# Mutations in a nanobody designed against NusB

The target was the transcription antitermination factor NusB from Erysipelothrix sp.

Target sequence: MIRQNERENAMIYLYQMLVKAEAKIEDILGDDGLLSDDFSGVIDNVLENIRNYRTLLDQQLIDWTFERLGFIEQAILLLALAEQKVLDTPKSVIIDEAIILSKKFSDEDSYKLVNATLDKVIQ

Starting nanobody (both chains numbered sequentially): QVQLQESGGGLVQAGGSLRLSCAASGISIINNQLAWYRQTPGKQRERIAIITLTDIIDYVDSVKGRFTISRDDAKNTMYLQMNSLIPEDTAVYYCNLAKLSSRGVTEFWGRGTQVTVSS

All structures were modeled, so every effect on binding is a prediction, not a measurement.

## Round 1: Leu53 to Lys

Leu53, in the binder's CDR2, rested against target Ala21 and Ile50. The Lys variant had far lower predicted affinity than the starting design, which remained the reference. No reliable pose emerged, possibly because this nonpolar patch could not accommodate a charge.

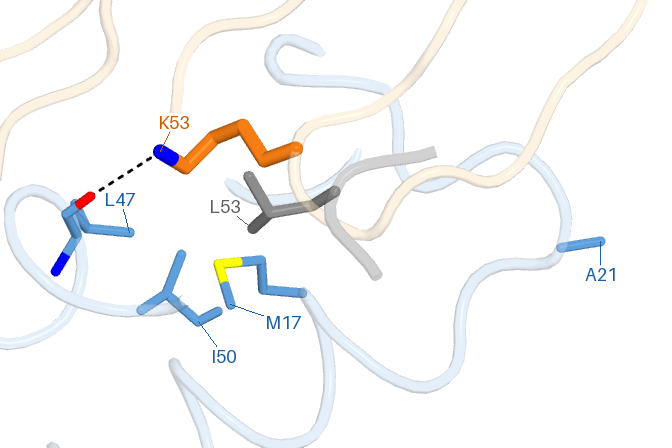
Leu53 to Lys near target Met17, Ala21, Leu47 and Ile50, with the old side chain gray, the new one orange and target residues blue. In every panel, a dashed line is a polar contact in that particular model; the discussion ignores those that don't recur across predictions.

## Round 2: Arg103 to His

Arg103, in the binder's CDR3, only grazed target Tyr13 and Gly30. His produced predicted binding about equivalent to the reference and was not kept. It brushed target Tyr13, Leu29 and Asp32, suggesting that neither side chain contributed much.

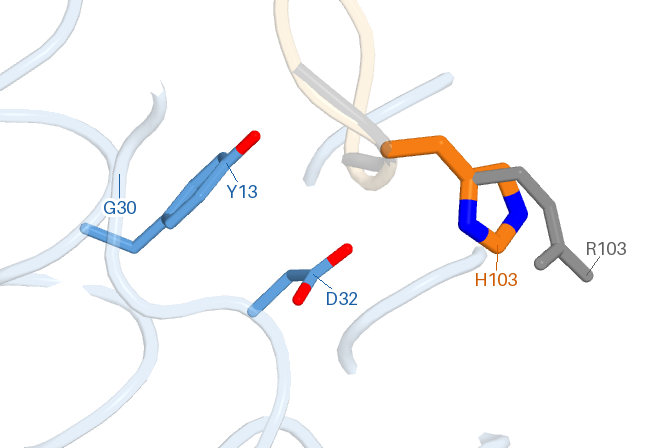
Arg103 to His near target Tyr13, Gly30 and Asp32.

## Round 3: Asp55 to Glu and Ala98 to Glu

Binder Asp55 (CDR2) formed a salt bridge with target Arg51, while Ala98 (CDR3) had no persistent contact. The double mutant showed a gain in predicted affinity and became the reference.

Glu55 kept the bridge, and Glu98 made no lasting contact. The pose shifted, bringing binder Ile30 and Asp73 to target Arg51 and letting binder Arg47 hydrogen-bond to the target's Ala21 backbone, although some packing was lost. Better pairing around Arg51 may have helped, but neither mutation was tested alone.

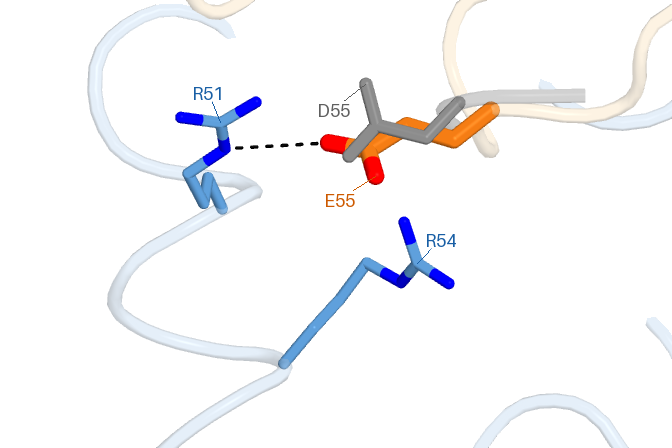
Asp55 to Glu near target Arg51 and Arg54.

## Round 4: Leu100 to Asp

Leu100, in the binder's CDR3, lay against target Met17. Per the model, Asp probably impaired recognition severely, and it was discarded. It reached target Met17 and Leu47 and formed a salt bridge with Lys20, which apparently did not repay the cost of placing a carboxylate among hydrophobic side chains.

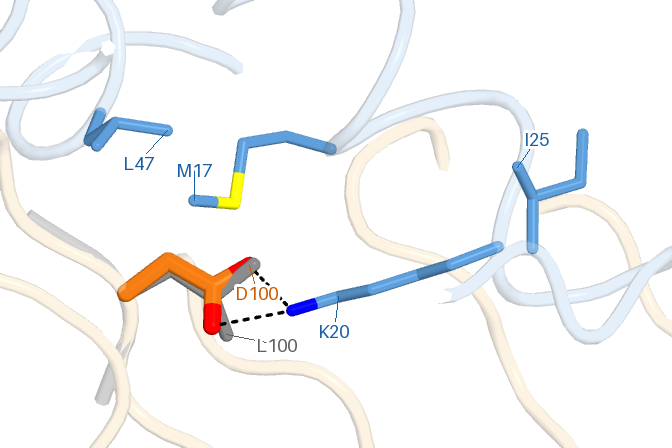
Leu100 to Asp near target Met17, Lys20, Ile25 and Leu47.

## Round 5: Ser102 to Lys

Ser102, in the binder's CDR3, nestled against target Ser40 and Ile43, hydrogen-bonding to Tyr13 and Asp44 through its backbone and to Asp44 through its hydroxyl. With Lys, the predicted hold was far looser, and the reference stood. No dependable pose was found, suggesting that the long side chain did not fit despite the nearby acid.

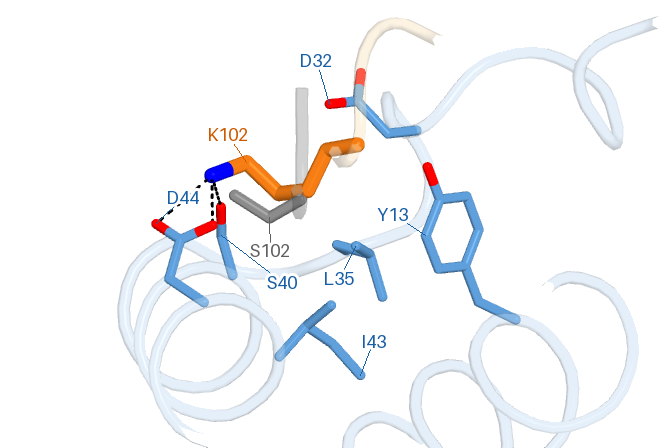
Ser102 to Lys near target Tyr13, Ser40, Ile43 and Asp44.

## Round 6: Leu53 to Glu

In the reference, binder Leu53 contacted target Ile50. The Glu mutation greatly compromised predicted affinity and was dropped. Glu53 still touched Ile50 and paired with target Lys20, but binder Arg47 and Thr52 lost target Ala21. Together with the Lys result, this suggested that the site disfavored either charge.

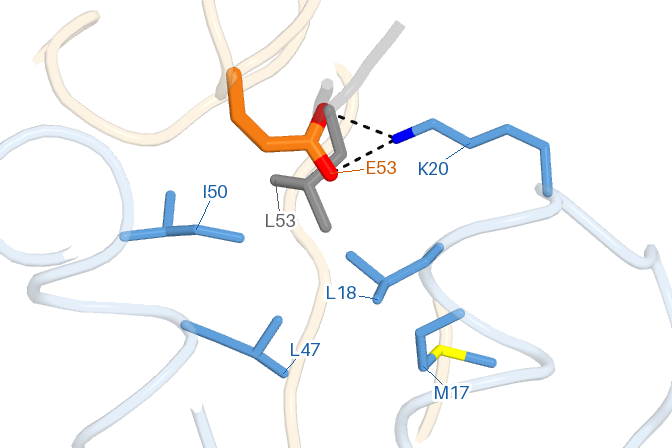
Leu53 to Glu near target Met17, Lys20, Leu47 and Ile50.

## Round 7: Gln33 to Ile

Gln33, in the binder's CDR1, lightly touched target Lys20 and Ala21. The Ile variant had lower predicted affinity than the reference and was set aside. Ile33 settled against Ala21, but the pose moved and binder Ile30, Arg47 and Val105 lost contacts, perhaps outweighing the new ones.

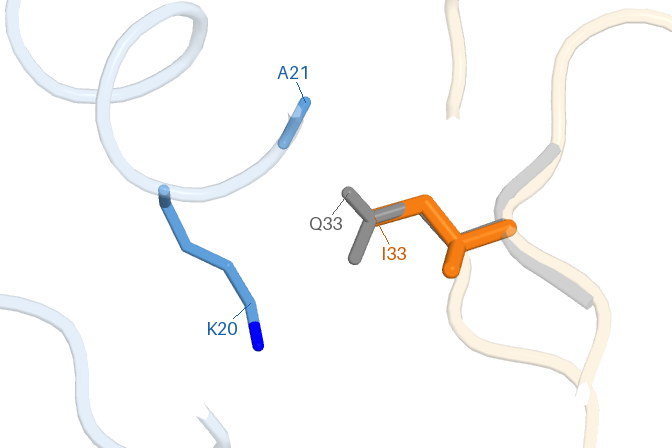
Gln33 to Ile near target Lys20 and Ala21.

## Round 8: Asn31 to Ser and Ile50 to Arg

Binder Asn31 (CDR1) hydrogen-bonded to the target backbone at Glu48, Ile50 and Arg51, while the binder's own Ile50 (CDR2) lay against target Ala21. The pair produced looser predicted binding than the reference and was not kept. Of those hydrogen bonds, Ser31 retained only the one to Glu48, and binder Arg50 replaced Arg47 in bonding to the Ala21 backbone. The thinner network at position 31 was a plausible cause, though not an isolated one.

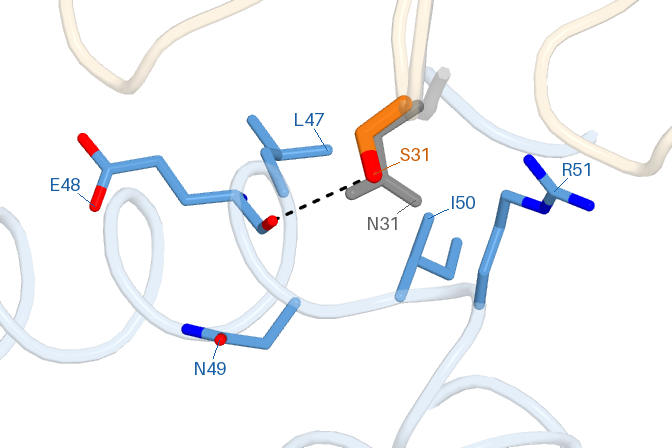
Asn31 to Ser near target Glu48, Ile50 and Arg51.

## Round 9: Ser102 to Gly

Binder Ser102 engaged target Tyr13, Ser40, Ile43 and Asp44. Against the reference, the binder carrying Gly showed a loss of predicted affinity and was rejected. Only backbone hydrogen bonds to Ser40 and Asp44 were present, implying that the serine's hydroxyl and close fit had both been useful.

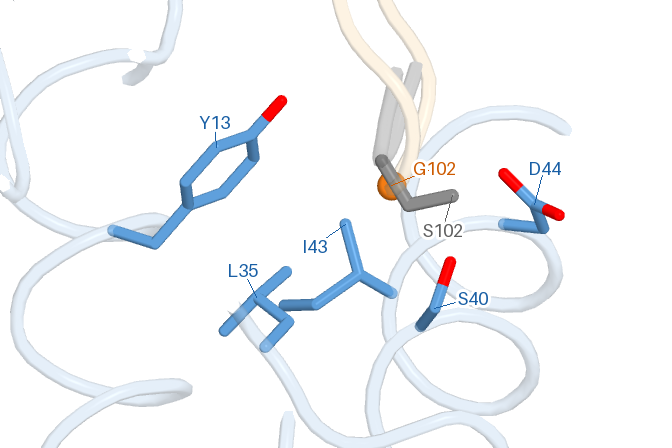
Ser102 to Gly near target Tyr13, Ser40, Ile43 and Asp44.

## Round 10: Ser102 to Met

Met next replaced binder Ser102, whose hydroxyl bonded to target Asp44. According to the model, this probably weakened recognition greatly, so Ser was retained. Met102 touched target Tyr13, Ile25, Ser40, Ile43 and Asp44 but lacked the side-chain hydrogen bond. Binder Asn31, Arg47 and Leu100 also lost contacts, as though the added bulk had disturbed the wider interface.

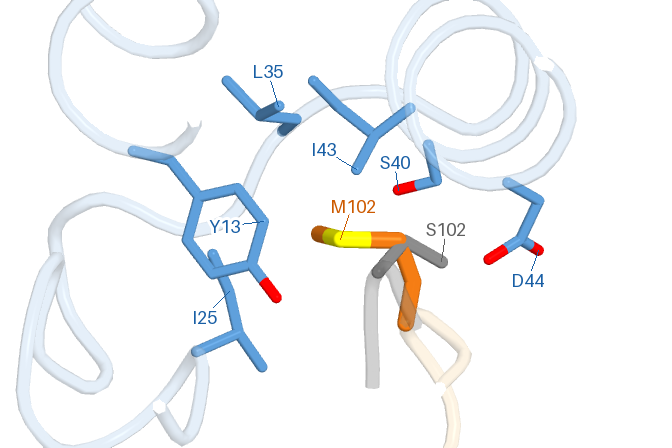
Ser102 to Met near target Tyr13, Ile25, Ser40, Ile43 and Asp44.

## Round 11: Ser102 to His

Binder Ser102, lodged beside target Ser40, Ile43 and Asp44, was changed to His. The modeled hold was looser, leaving the reference unchanged. His102 preserved the local hydrogen bonds, which may explain why it fared less badly than Lys or Met. Its size may have cost binder Arg47 and Val105 their contacts with target Ala21 and Ile25.

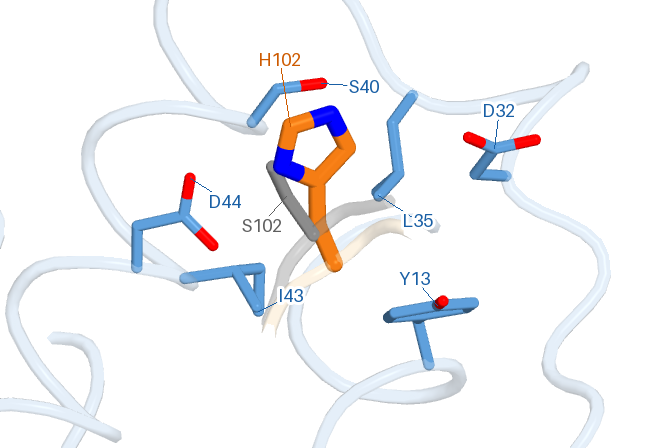
Ser102 to His near target Tyr13, Ser40, Ile43 and Asp44.

## Round 12: Thr54 to Ile

Binder Thr54 (CDR2) hydrogen-bonded through its backbone to target Arg54. The Ile mutation boosted predicted affinity and entered the reference. Ile54 kept that bond and added packing against target Arg54 and Phe71. The extra nonpolar surface probably outweighed the contacts lost by binder Thr52 and Val105.

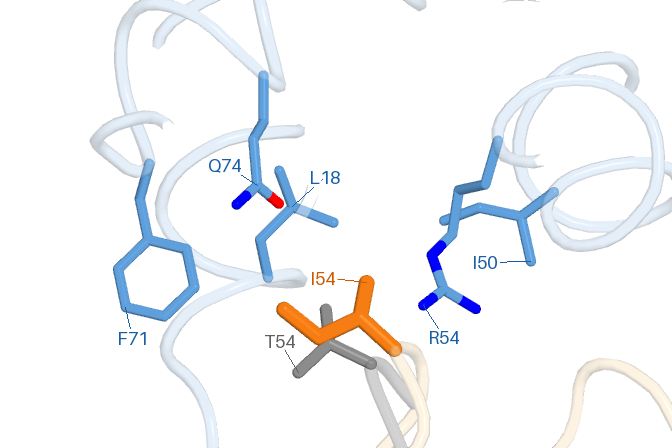
Thr54 to Ile near target Leu18, Ile50, Arg54 and Phe71.

## Round 13: Leu53 to Phe

Binder Leu53 leaned on target Ile50. The Phe variant had higher predicted affinity and became the reference. Its ring contacted target Met17, Ala21, Ile28, Leu47 and Ile50, apparently filling a hydrophobic patch that Leu had only partly covered. The pose shifted, moving binder Ile54 from target Arg54 and Phe71 onto Leu18 and Ala21.

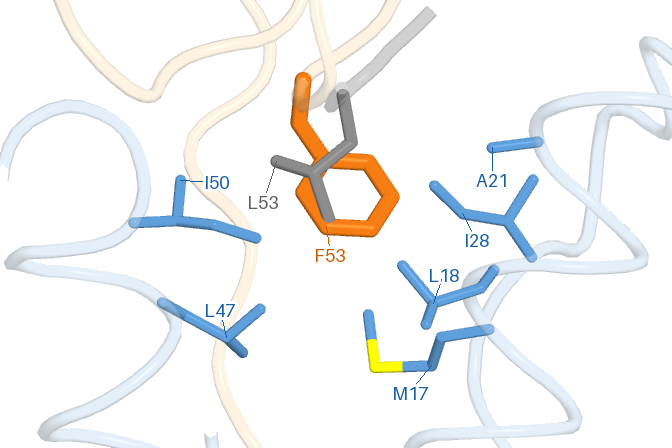
Leu53 to Phe near target Met17, Ala21, Ile28, Leu47 and Ile50.

## Round 14: Asn31 to Ile and Phe53 to Glu

Binder Asn31 bonded to the target backbone at Glu48, Ile50 and Arg51, and Phe53 covered the hydrophobic patch. Together, the mutations produced far looser predicted binding than the reference and were discarded. Ile31 touched target Glu48 and Arg51 without hydrogen bonding, while Glu53 traded the ring's packing for a salt bridge with target Lys20. Either loss could have contributed, and Glu53 had already been unfavorable alone.

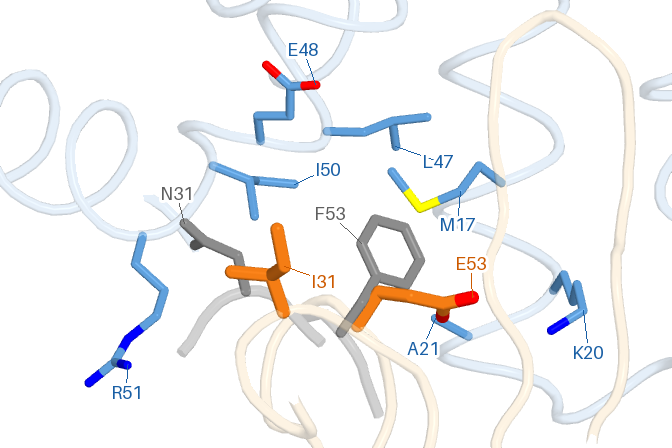
Asn31 to Ile and Phe53 to Glu near target Met17, Lys20, Glu48, Ile50 and Arg51.

## Round 15: Phe53 to His and Leu100 to Phe

Binder Phe53 and Leu100 shared target Met17 and Ile28, with Phe53 extending to Ala21, Leu47 and Ile50. The double mutant showed a large loss of predicted affinity and was not adopted. In a shifted pose, His53 retained only Ala21, while Phe100 met target Met17, Lys20 and Leu47. The more polar ring at position 53 may have covered the patch poorly, but the effects could not be separated.

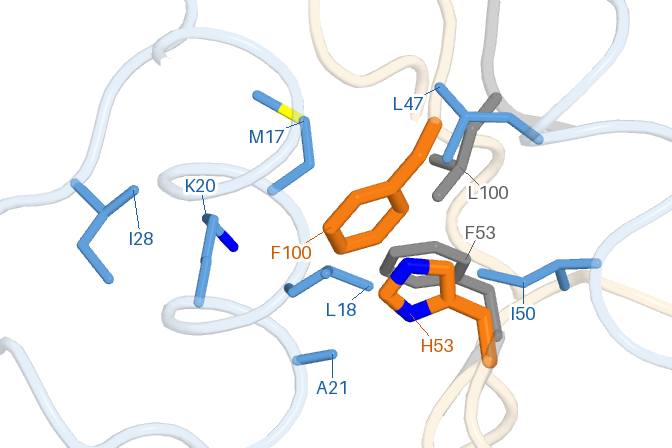
Phe53 to His and Leu100 to Phe near target Met17, Lys20, Ala21, Ile28 and Leu47.

## Round 16: Gln33 to Phe and Val105 to Tyr

Binder Gln33 skimmed target Ile28, and Val105 (CDR3) rested on target Leu29. Per the model, the pair probably impaired recognition, and the reference stood. Phe33 took up Ile28 while binder Phe53 lost it, and Tyr105 only brushed the target loop from Glu26 to Leu29. The new rings seemed to displace existing packing, though neither was tested alone.

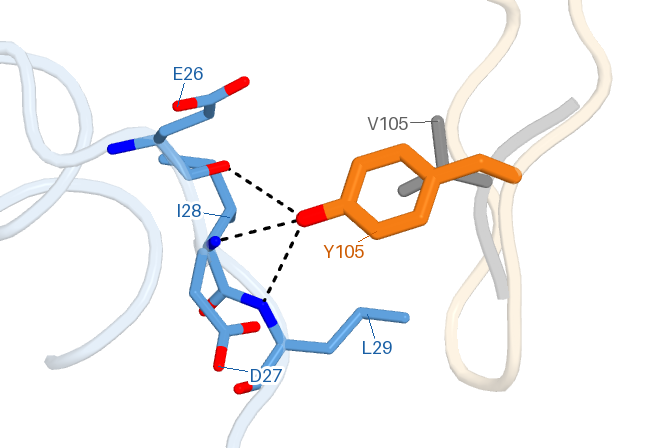
Val105 to Tyr near target Glu26, Asp27, Ile28 and Leu29.

## Round 17: Ile30 to Trp

Ile30, in the binder's CDR1, lay against target Arg51. With Trp, the predicted hold was looser, and Ile was retained. Trp30 kept that contact and added hydrogen bonds to target Arg51 and Asn52, while binder Leu100 lost target Met17. The contacts did not clearly explain the decline.

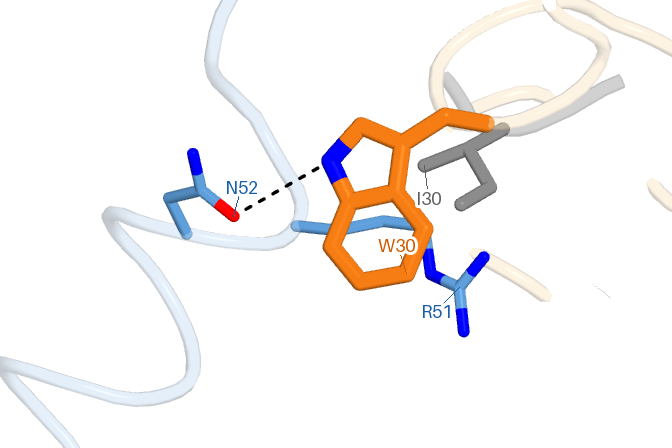
Ile30 to Trp near target Arg51 and Asn52.

## Final design

The best design carried Leu53 to Phe, Thr54 to Ile, Asp55 to Glu and Ala98 to Glu. Its predicted binding was far better than that of the starting nanobody, and its interface was modeled with confidence.

Final sequence: QVQLQESGGGLVQAGGSLRLSCAASGISIINNQLAWYRQTPGKQRERIAIITFIEIIDYVDSVKGRFTISRDDAKNTMYLQMNSLIPEDTAVYYCNLEKLSSRGVTEFWGRGTQVTVSS

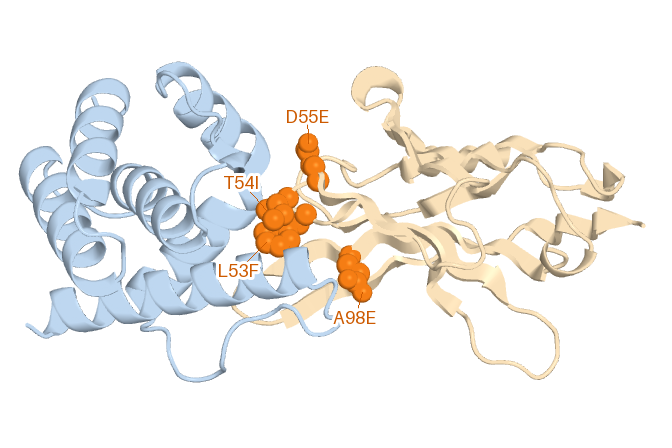
The final complex, with the target pale blue, the binder pale orange and the side chains that differ from the start as orange spheres.

## What the predictions favored

The predictions favored hydrophobic coverage of target Met17, Leu18, Ala21, Ile28, Leu47 and Ile50, supplied by binder Phe53, Ile54 and Leu100. Binder Ile30, Glu55 and framework Asp73 surrounded target Arg51 with nonpolar packing and acidic partners.

Polar anchors completed the interface. The amide of binder Asn31 suited the target backbone from Glu48 to Arg51, although it was only changed alongside other mutations. Position 102 favored the small hydroxyl side chain of Ser, beside target Ser40, Ile43 and Asp44.

The predictions argued against charge at binder positions 53 and 100, even with a salt bridge to target Lys20, and against removing or enlarging the Ser102 side chain. The bulkier hydrophobic residues tried at binder positions 30, 33 and 105, some in combination, also brought no benefit.